Designing a nanobody against the sulfurtransferase subunit TusB

The starting design is a nanobody that meets its target, TusB from Gammaproteobacteria, through all three binding loops, CDR1, CDR2 and CDR3. All complexes here are computer models, and every binding outcome is a prediction drawn from them.

Target: MSSLHTISKSWHQVSWLYELLAFASEGDAVLLLGDAVQCVDSPITLASFVAKCKVQGIAVYVLQSDMQVRGVGEPISGINRIDDTGFVDLVVEHQQQVAW

Starting nanobody: QVQLVESGGGLVQAGGSLRLSCAVSGRISIAHTVGWFRQAPGKEREFVAGINWRTGKTYVADSAKGRFTISRDNAKNSVYLQMDSLKPEDTALYYCAAATNYVSSGYASPEEYDYWGQGTQVTVSS

Computed backbone of the complex, before any changes:
């Protein structure tokens, strides 16, 4: 019914963010983890993507443990921090996972 | 943009039962958890029970365990609170609420819920 979209690579390859939006449906979630967390505190970098996800009804999350390891600051508005338990719960809650 | 409408409240004698209903409409696909809260006069709003909209996992406050059961009907986009063995202490205004993000351990915190109904009164007489 819904998909969890995971982004683990540095997203300086911005074109596949737009491909994600084309494939995503209302009720899907996006999870930023690994190296993809490095810019979550930068509005210039992610504010437009987050705004489009909000319009489309797509929740955006970032894995707290990956942020902490990399020294990343507070996520911008619209990106929800989750812990490792939250990650496992999101995997269970979605019928399908799509890695980007 | 999620709307919640409660019904089923009323006056009941102690030991009796009531079933509350919460009709969920609008952008229901963004709802993550739907919960019931209650507020007695002069008290803060307290969590009663909640249900994960996607998985059906339920959460029940200690004060309600064994007496209240939460369930959902996806065909009607509704959540139900079955309240059995009612006590005068259960008298309160009961609210339905929806969270649109993951609420793990925060499921009992009203701050985690983005949309609220207007409430339905439950009164339990001695």
């Amino acid at each position: 019914m819904s998909s969890l979209h995971t982004i683990s690579k540095s997203w300086h390859q911005v074109s596949w963010l737009y491909e994600l939006l084309a494939f995503a449906s209302e009720g899907d979630a996006v999870l930023l983890l690994g190296d993809a967390v490095q810019c979550v505190d930068s509005p210039i970098t992610l504010a437009s993507f987050v705004a489009k996800c909000k319009v489309q009804g797509i929740a955006v999350y970032v894995l707290q443990s990956d942020m902490q390891v990399r020294g990343v600051g507070e996520p911008i508005s619209g990106i929800n921090r989750i812990d490792d338990t939250g990650f496992v719960d999101l995997v269970v809650e979605h019928q399908q996972q799509v890695a980007w | 943009q999620v709307q919640l409408v409660e019904s089923g409240g009323g006056l009941v004698q102690a030991g009796g039962s009531l079933r509350l209903s919460c009709a969920v409409s609008g952008r229901i696909s963004i709802a993550h958890t739907v919960g019931w809260f209650r507020q007695a006069p002069g008290k803060e709003r307290e969590f009663v029970a909640g249900i994960n909209w996607r998985t059906g996992k339920t959460y029940v406050a200690d004060s309600a365990k064994g007496r209240f059961t939460i369930s959902r009907d996806n065909a009607k986009n509704s959540v139900y609170l079955q309240m059995d063995s009612l006590k005068p202490e259960d008298t309160a205004l009961y609210y339905c609420a929806a969270a649109t993000n993951y609420v793990s351990s925060g499921y009992a915190s009203p701050e985690e819920y983005d949309y609220w109904g207007q409430g339905t009164q439950v009164t339990v007489s001695s």

Numbering runs sequentially along each chain, without an antibody scheme. In CDR1, Arg27, Ser29 and Ile30 gather around the target's Glu26. His32 and CDR2's Asn52 and Thr55 meet Glu93 on a target helix, while Arg54 reaches the target's Ser2 and Gly27. In CDR3, Asn101 and Tyr102 lie against target strands, with Tyr102 also touching that helix. Each candidate makes replacements in the nanobody and is compared with the working design, the best so far.

Tyr102 hydrogen-bonds to the target's Asp89 and, through its backbone, to Tyr61, and rests against both as well as Gly86 and Leu90. What does Y102F do?

Result: Predicted affinity is lower, and the model finds no reliable placement for the nanobody. Phenylalanine keeps the ring but lacks the hydroxyl, so the bond to Asp89 probably matters in this design.

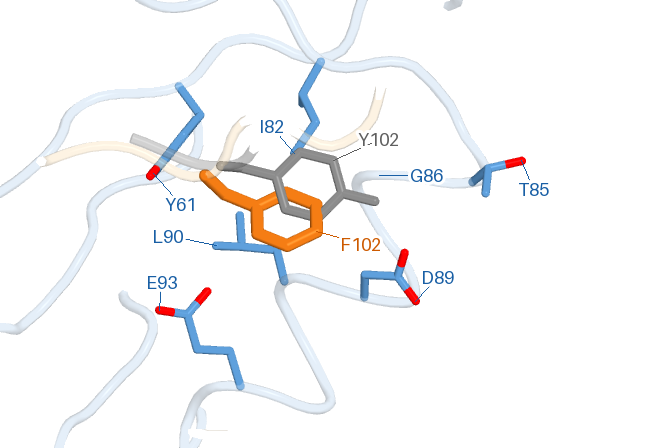
Y102F near the target's Tyr61, Asp89 and Leu90, with the old side chain gray, the new one orange and target residues blue. These views use one predicted model apiece and draw its polar contacts as dashes; the description keeps to bonds found in a majority of the models.

Asn101 lies against the target's Asn80 and hydrogen-bonds to it. How does N101G fare?

Result: It is predicted to bind worse, with an uncertain pose. Glycine removes the amide side chain, and presumably nothing in this design makes up for it.

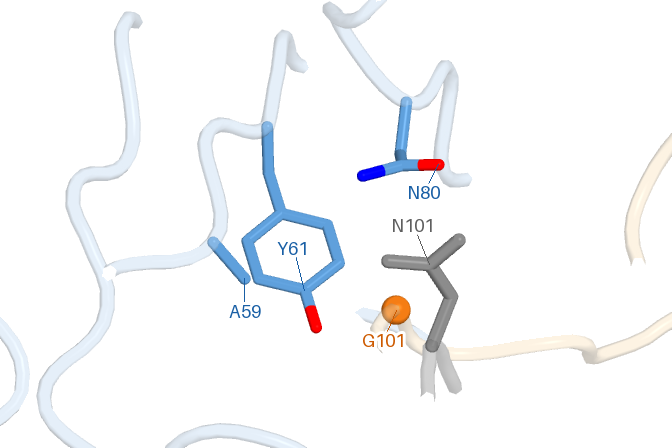
N101G with the target's Ala59, Tyr61 and Asn80.

Val103 in CDR3 has no lasting contact with the target. What follows from V103T, which swaps a methyl group for a hydroxyl?

Result: The replacement is expected to hurt, and no dependable complex emerges. The contacts do not explain why.

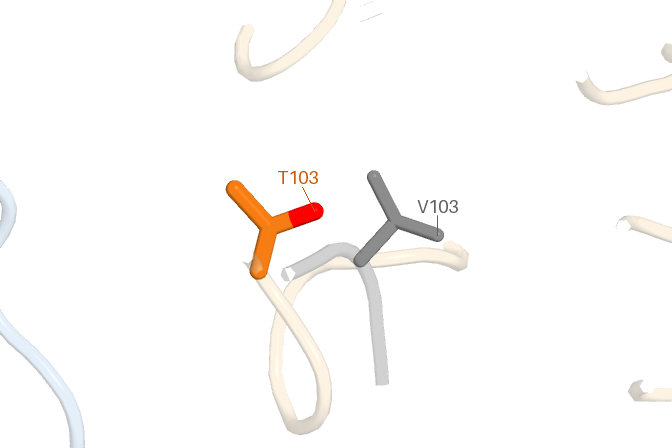
V103T, with no target residue near enough to draw.

Tyr102 still spans the target's Tyr61 and the helix bearing Asp89. What about the larger ring of Y102W?

Result: This candidate scores below the working design and has no trustworthy pose. Like phenylalanine, tryptophan lacks the hydroxyl, which suggests that aromatic character alone is insufficient here.

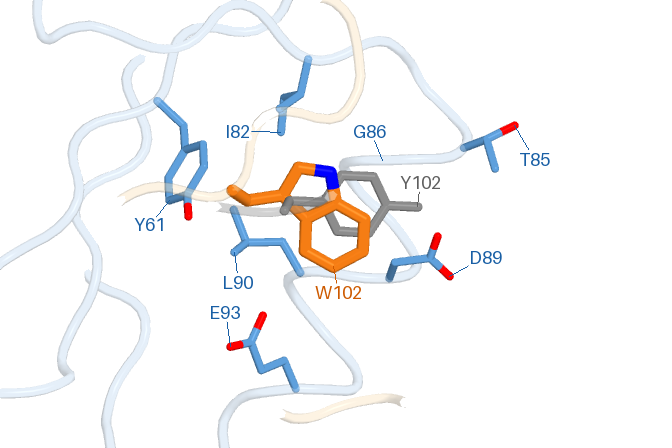
Y102W among the target's Tyr61, Gly86, Asp89 and Leu90.

Arg54 hydrogen-bonds to the target's Ser2 and the backbone of Gly27. What is the effect of R54H?

Result: The nanobody is less likely to bind, by the model, and its position is unresolved. Histidine is shorter and mostly uncharged, so it may not reach those partners.

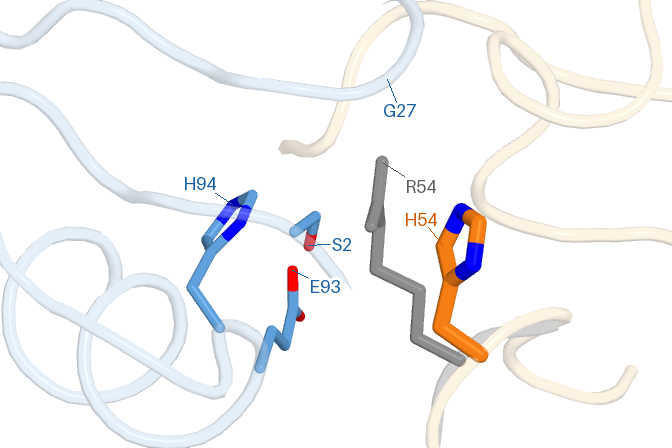
R54H laid onto the earlier pose, near the target's Ser2, Gly27 and Glu93.

His32 hydrogen-bonds to the target's Glu93, Thr55 leans on that same residue, Asn101 bonds to Asn80, and Val103 has no regular partner. What happens with H32R+T55I+N101G+V103T?

Result: Predicted affinity is much higher, and this becomes the working design. Arg32 forms a salt bridge with Glu93, touches Ala59 and bonds to the target backbone at Gly27 and Asp28. Ile55 lies along the helix at Asp89, Val92 and Glu93, while Gly101 and Thr103 only graze the target. The nanobody's Arg54 and Lys57 gain salt bridges to Glu93 and Asp89, respectively. Hydrogen bonds from Asn52 to Glu93, Arg54 to Ser2 and Tyr102 to Tyr61 disappear.

Positive charges meeting an acidic helix offer a plausible explanation, but no single replacement can take the credit. N101G and V103T were each unfavorable alone, so they are either outweighed or behave differently in combination.

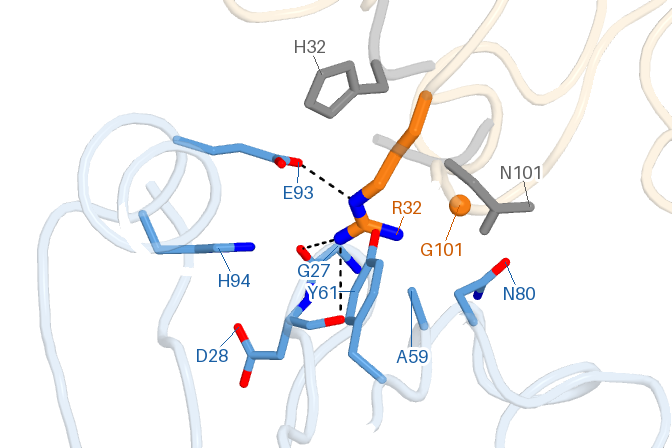
H32R and N101G near the target's Gly27, Asp28, Tyr61, Asn80 and Glu93.

Arg32 now links the target's Glu93 to the backbone of Gly27 and Asp28. Where does R32T leave the design?

Result: It is predicted to bind far worse, with no convincing placement. Threonine likely has neither the length nor the charge for that role.

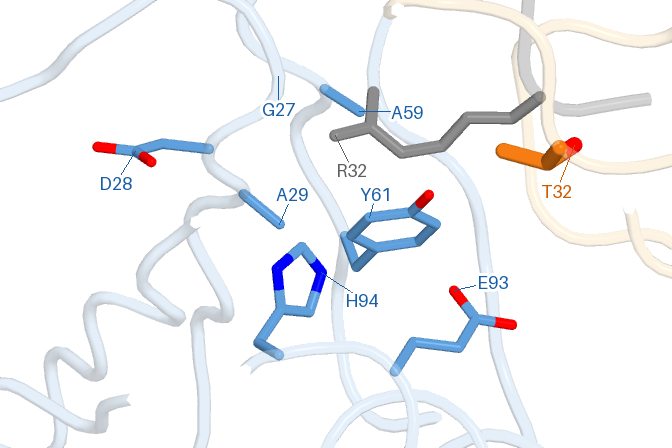
R32T with the target's Gly27, Asp28, Ala59 and Glu93.

Thr103 brushes the target's Arg81 and Ile82. How does T103W compare?

Result: It scores far below the working design, although Trp103 rests on the target's Asn80 and Arg32 gains a bond to His94. The contacts give no clear cause, though the large ring may fit poorly beside the strand.

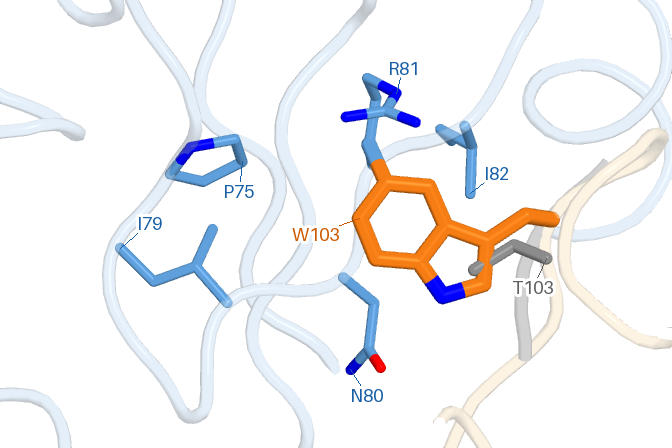
T103W beside the target's Asn80, Arg81 and Ile82.

Ser104 in CDR3 sits against the target's Ile82 and Asp83, hydrogen-bonding to Asp83 and to the backbone there and at Gly86. What does S104D bring?

Result: The replacement is expected to hurt badly. Asp104 touches the target's Thr85 but puts a negative charge near Asp83 and Asp89, so repulsion is the likely cause. Asn52 regains Glu93, while Arg32 loses Gly27, Asp28 and Ala59.

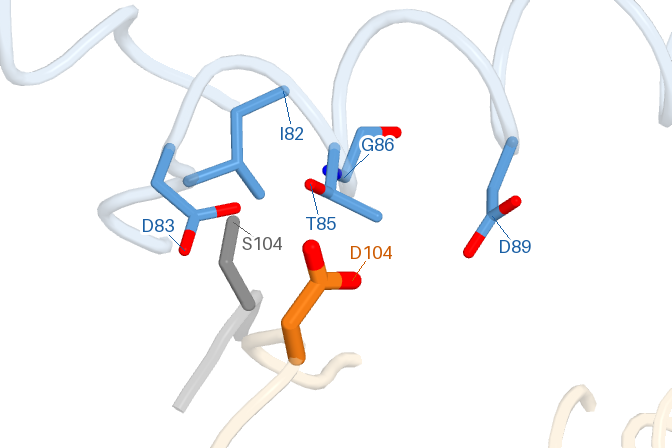
S104D near the target's Asp83, Thr85 and Asp89.

Ser29 hydrogen-bonds to the target's Glu26. What comes of S29Y?

Result: Predicted affinity is much lower, and the pose becomes unreliable. Tyrosine holds its hydroxyl much farther from the backbone, probably too far out to reproduce the bond.

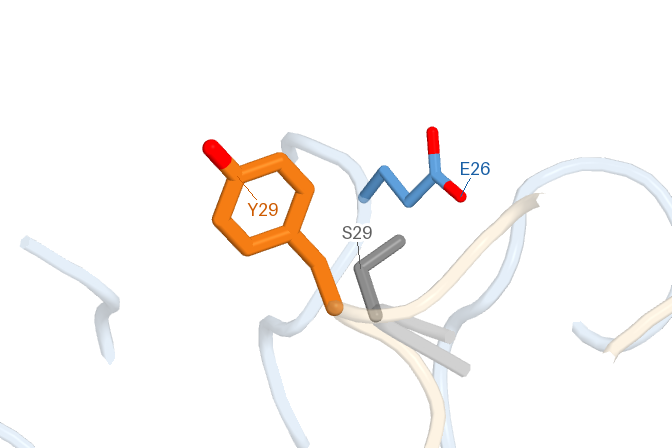
S29Y next to the target's Glu26.

Ala31 in CDR1 makes no consistent contact with the target. What does the model make of A31I?

Result: This candidate is predicted to bind better and becomes the working design. Ile31 also stays clear of the target, but Arg32 gains a hydrogen bond to Tyr61, Tyr102 meets Ile82, and Thr103 settles on Asn80. The effect appears indirect, perhaps through the shape of the loop.

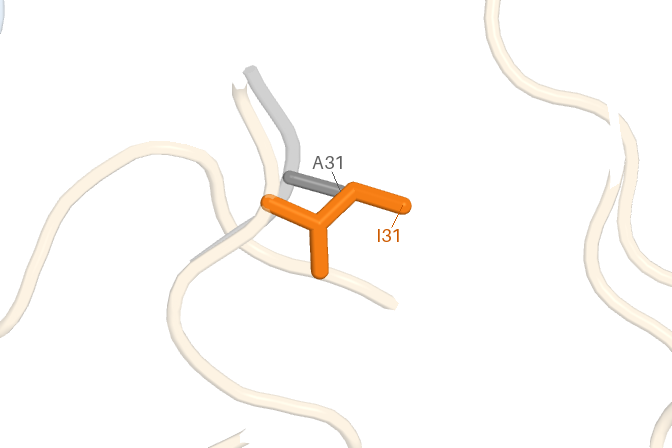
A31I, with no target residue within drawing range.

Thr33, on the other side of Arg32, also lacks a stable target contact. How does T33I turn out?

Result: It scores above the working design and is carried forward. Ile33 has no regular target partner either. Arg32 gives up its bonds to Gly27 and Asp28 and lies against Tyr61 and Leu90, Asn52 bonds to Glu93 again, and Ser29 sits less snugly on Glu26. The isoleucine may help by steering its neighbor into a better position.

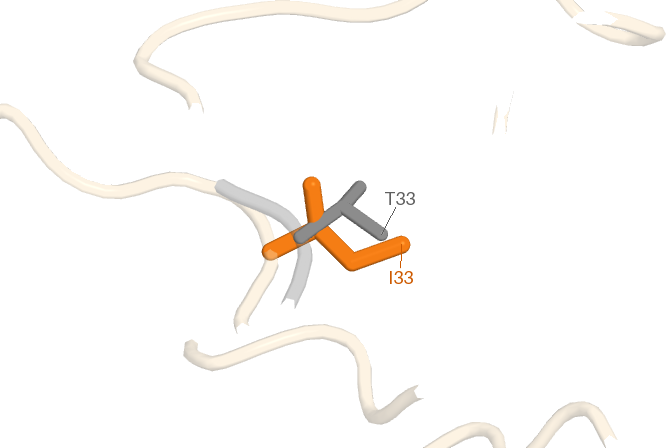
T33I, with no target residue close enough to show.

Ile55 covers the target's Asp89, Val92 and Glu93. What changes with I55Y?

Result: The nanobody is much less likely to bind, by the model. Tyr55 keeps those contacts and adds a hydrogen bond to Asp89, but Arg32 loses its close fit against Tyr61, Leu90 and Glu93. The ring may shift the nanobody enough to cost more than the new bond provides.

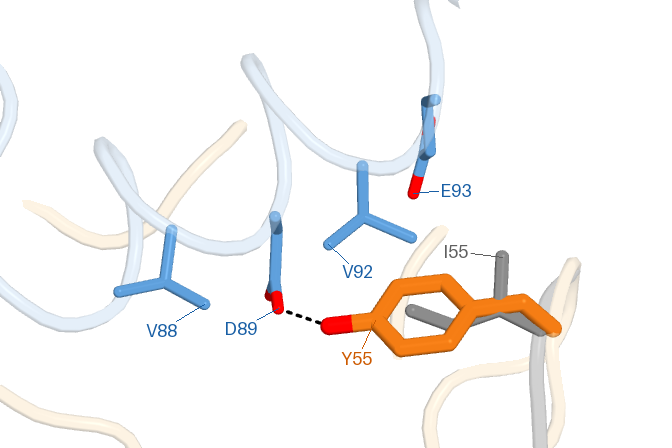
I55Y with the old binder laid onto the new pose, beside the target's Asp89, Val92 and Glu93.

Gly101 only skims the target's Ala59, Tyr61 and Asn80. What is the outcome of G101P?

Result: Predicted affinity is far lower. Pro101 presses on Asn80, while Arg32 loses its hydrogen bond to Tyr61 and its fit against Tyr61 and Leu90. Proline's rigid ring may distort CDR3 or take space that Arg32 needs.

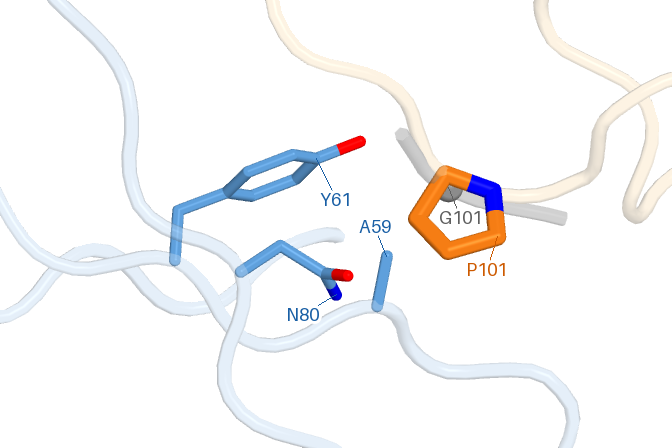
G101P facing the target's Ala59, Tyr61 and Asn80.

Ser29 still bonds to the target's Glu26. How does S29Y behave now that Ile31 and Ile33 are present?

Result: It is predicted to bind worse, by a smaller margin than before. Tyr29 makes only glancing contact with Glu26 and Gly27. Arg32 regains the Asp28 backbone and Tyr102 bonds to Glu93, but Arg32 no longer nestles against Tyr61, Leu90 and Glu93. Both backgrounds suggest that serine's short reach suits this spot.

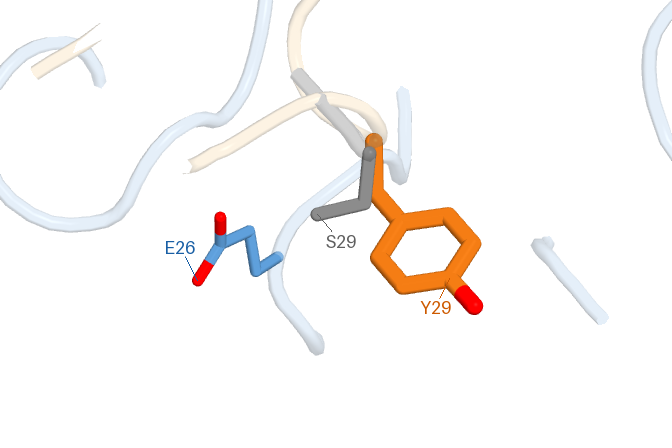
S29Y in the updated design, beside the target's Glu26.

Arg32 bonds to the target's Tyr61, lies along Leu90 and pairs with Glu93. What does R32I do?

Result: It scores far below the working design. Ile32 scarcely reaches Tyr61 and Glu93, and a new contact between Thr103 and the target's Arg81 does not compensate. Together with R32T, this points to a need for length and positive charge.

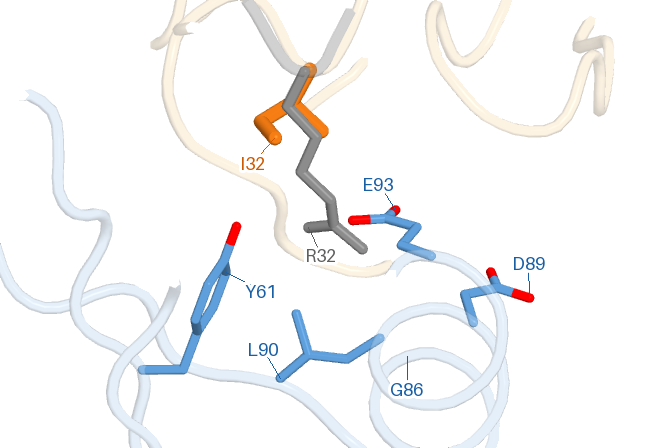
R32I among the target's Tyr61, Leu90 and Glu93.

Tyr59 in CDR2 lightly touches the target's Asp89. What follows from Y59M?

Result: The replacement is expected to hurt considerably. Met59 has no sustained target contact, and Arg32 loosens from Tyr61, Leu90 and Glu93. The tyrosine may support the binding loops, since its own contact seems too slight to explain the loss.

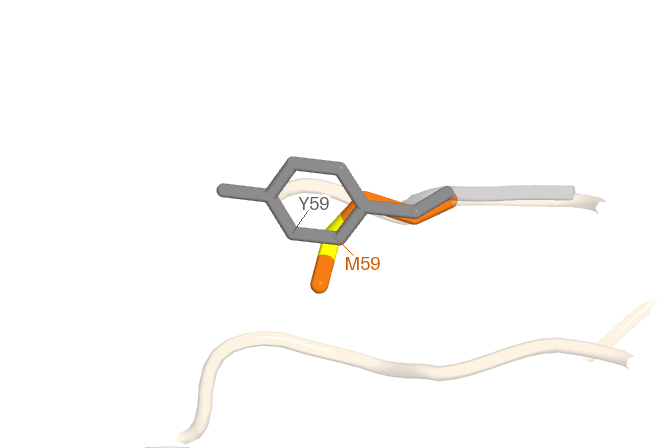
Y59M with the old binder laid onto the new pose and no target residue near enough to draw.

Arg27 forms a salt bridge with the target's Glu26 and bonds to the Val55 backbone, and Ile30 rests on Glu26 and Gly57. Ile55 covers the helix, and Tyr59 grazes Asp89. How does R27H+I30T+I55F+Y59H fare?

Result: It is predicted to bind much worse, and no credible pose is found. Losing the Glu26 salt bridge or placing a ring at position 55 could contribute, but the effects cannot be separated.

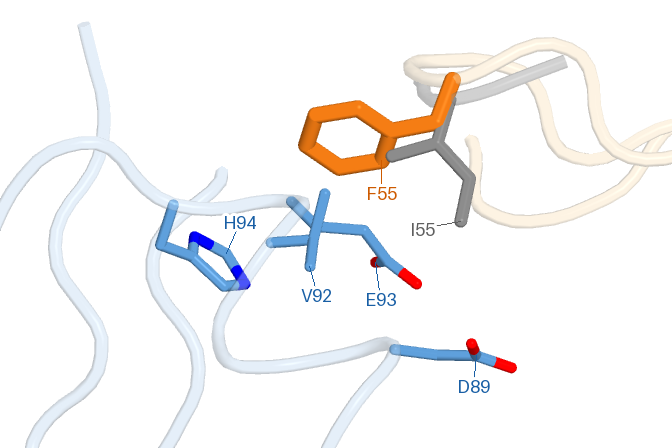
I55F laid onto the earlier pose, near the target's Asp89, Val92 and Glu93.

The best design overall carries A31I+H32R+T33I+T55I+N101G+V103T. Its predicted affinity is far higher than the starting design's, and its modeled interface is confident.

Final nanobody: QVQLVESGGGLVQAGGSLRLSCAVSGRISIIRIVGWFRQAPGKEREFVAGINWRIGKTYVADSAKGRFTISRDNAKNSVYLQMDSLKPEDTALYYCAAATGYTSSGYASPEEYDYWGQGTQVTVSS

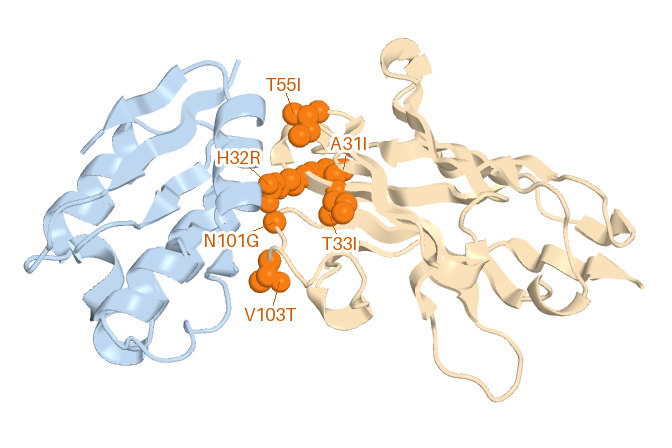
The final complex, with the target pale blue, the nanobody pale orange and side chains that differ from the start as orange spheres.

Against TusB, the predictions favor positive charge facing the acidic helix: nanobody Arg32 and Arg54 toward the target's Glu93, and Lys57 toward Asp89. Arg32 appears central, its long side chain also fitting against Tyr61 and Leu90, and isoleucines at 31 and 33 seem to support it indirectly. Position 55 suits a branched nonpolar side chain over the target's Val92. Small polar side chains suit the edges, with Ser29 joining Arg27 and Ile30 at the target's Glu26, Thr103 at Asn80 and Ser104 at Asp83. Glycine serves at 101, though only in the combined design.

The predictions argue against negative charge at nanobody position 104, short side chains at 32, proline at 101 and bulky rings at 29, 55 or 103. They also favor keeping Tyr59 and, on evidence from the starting design, Tyr102. An added contact is a poor trade when it comes with Arg32 slipping out of place.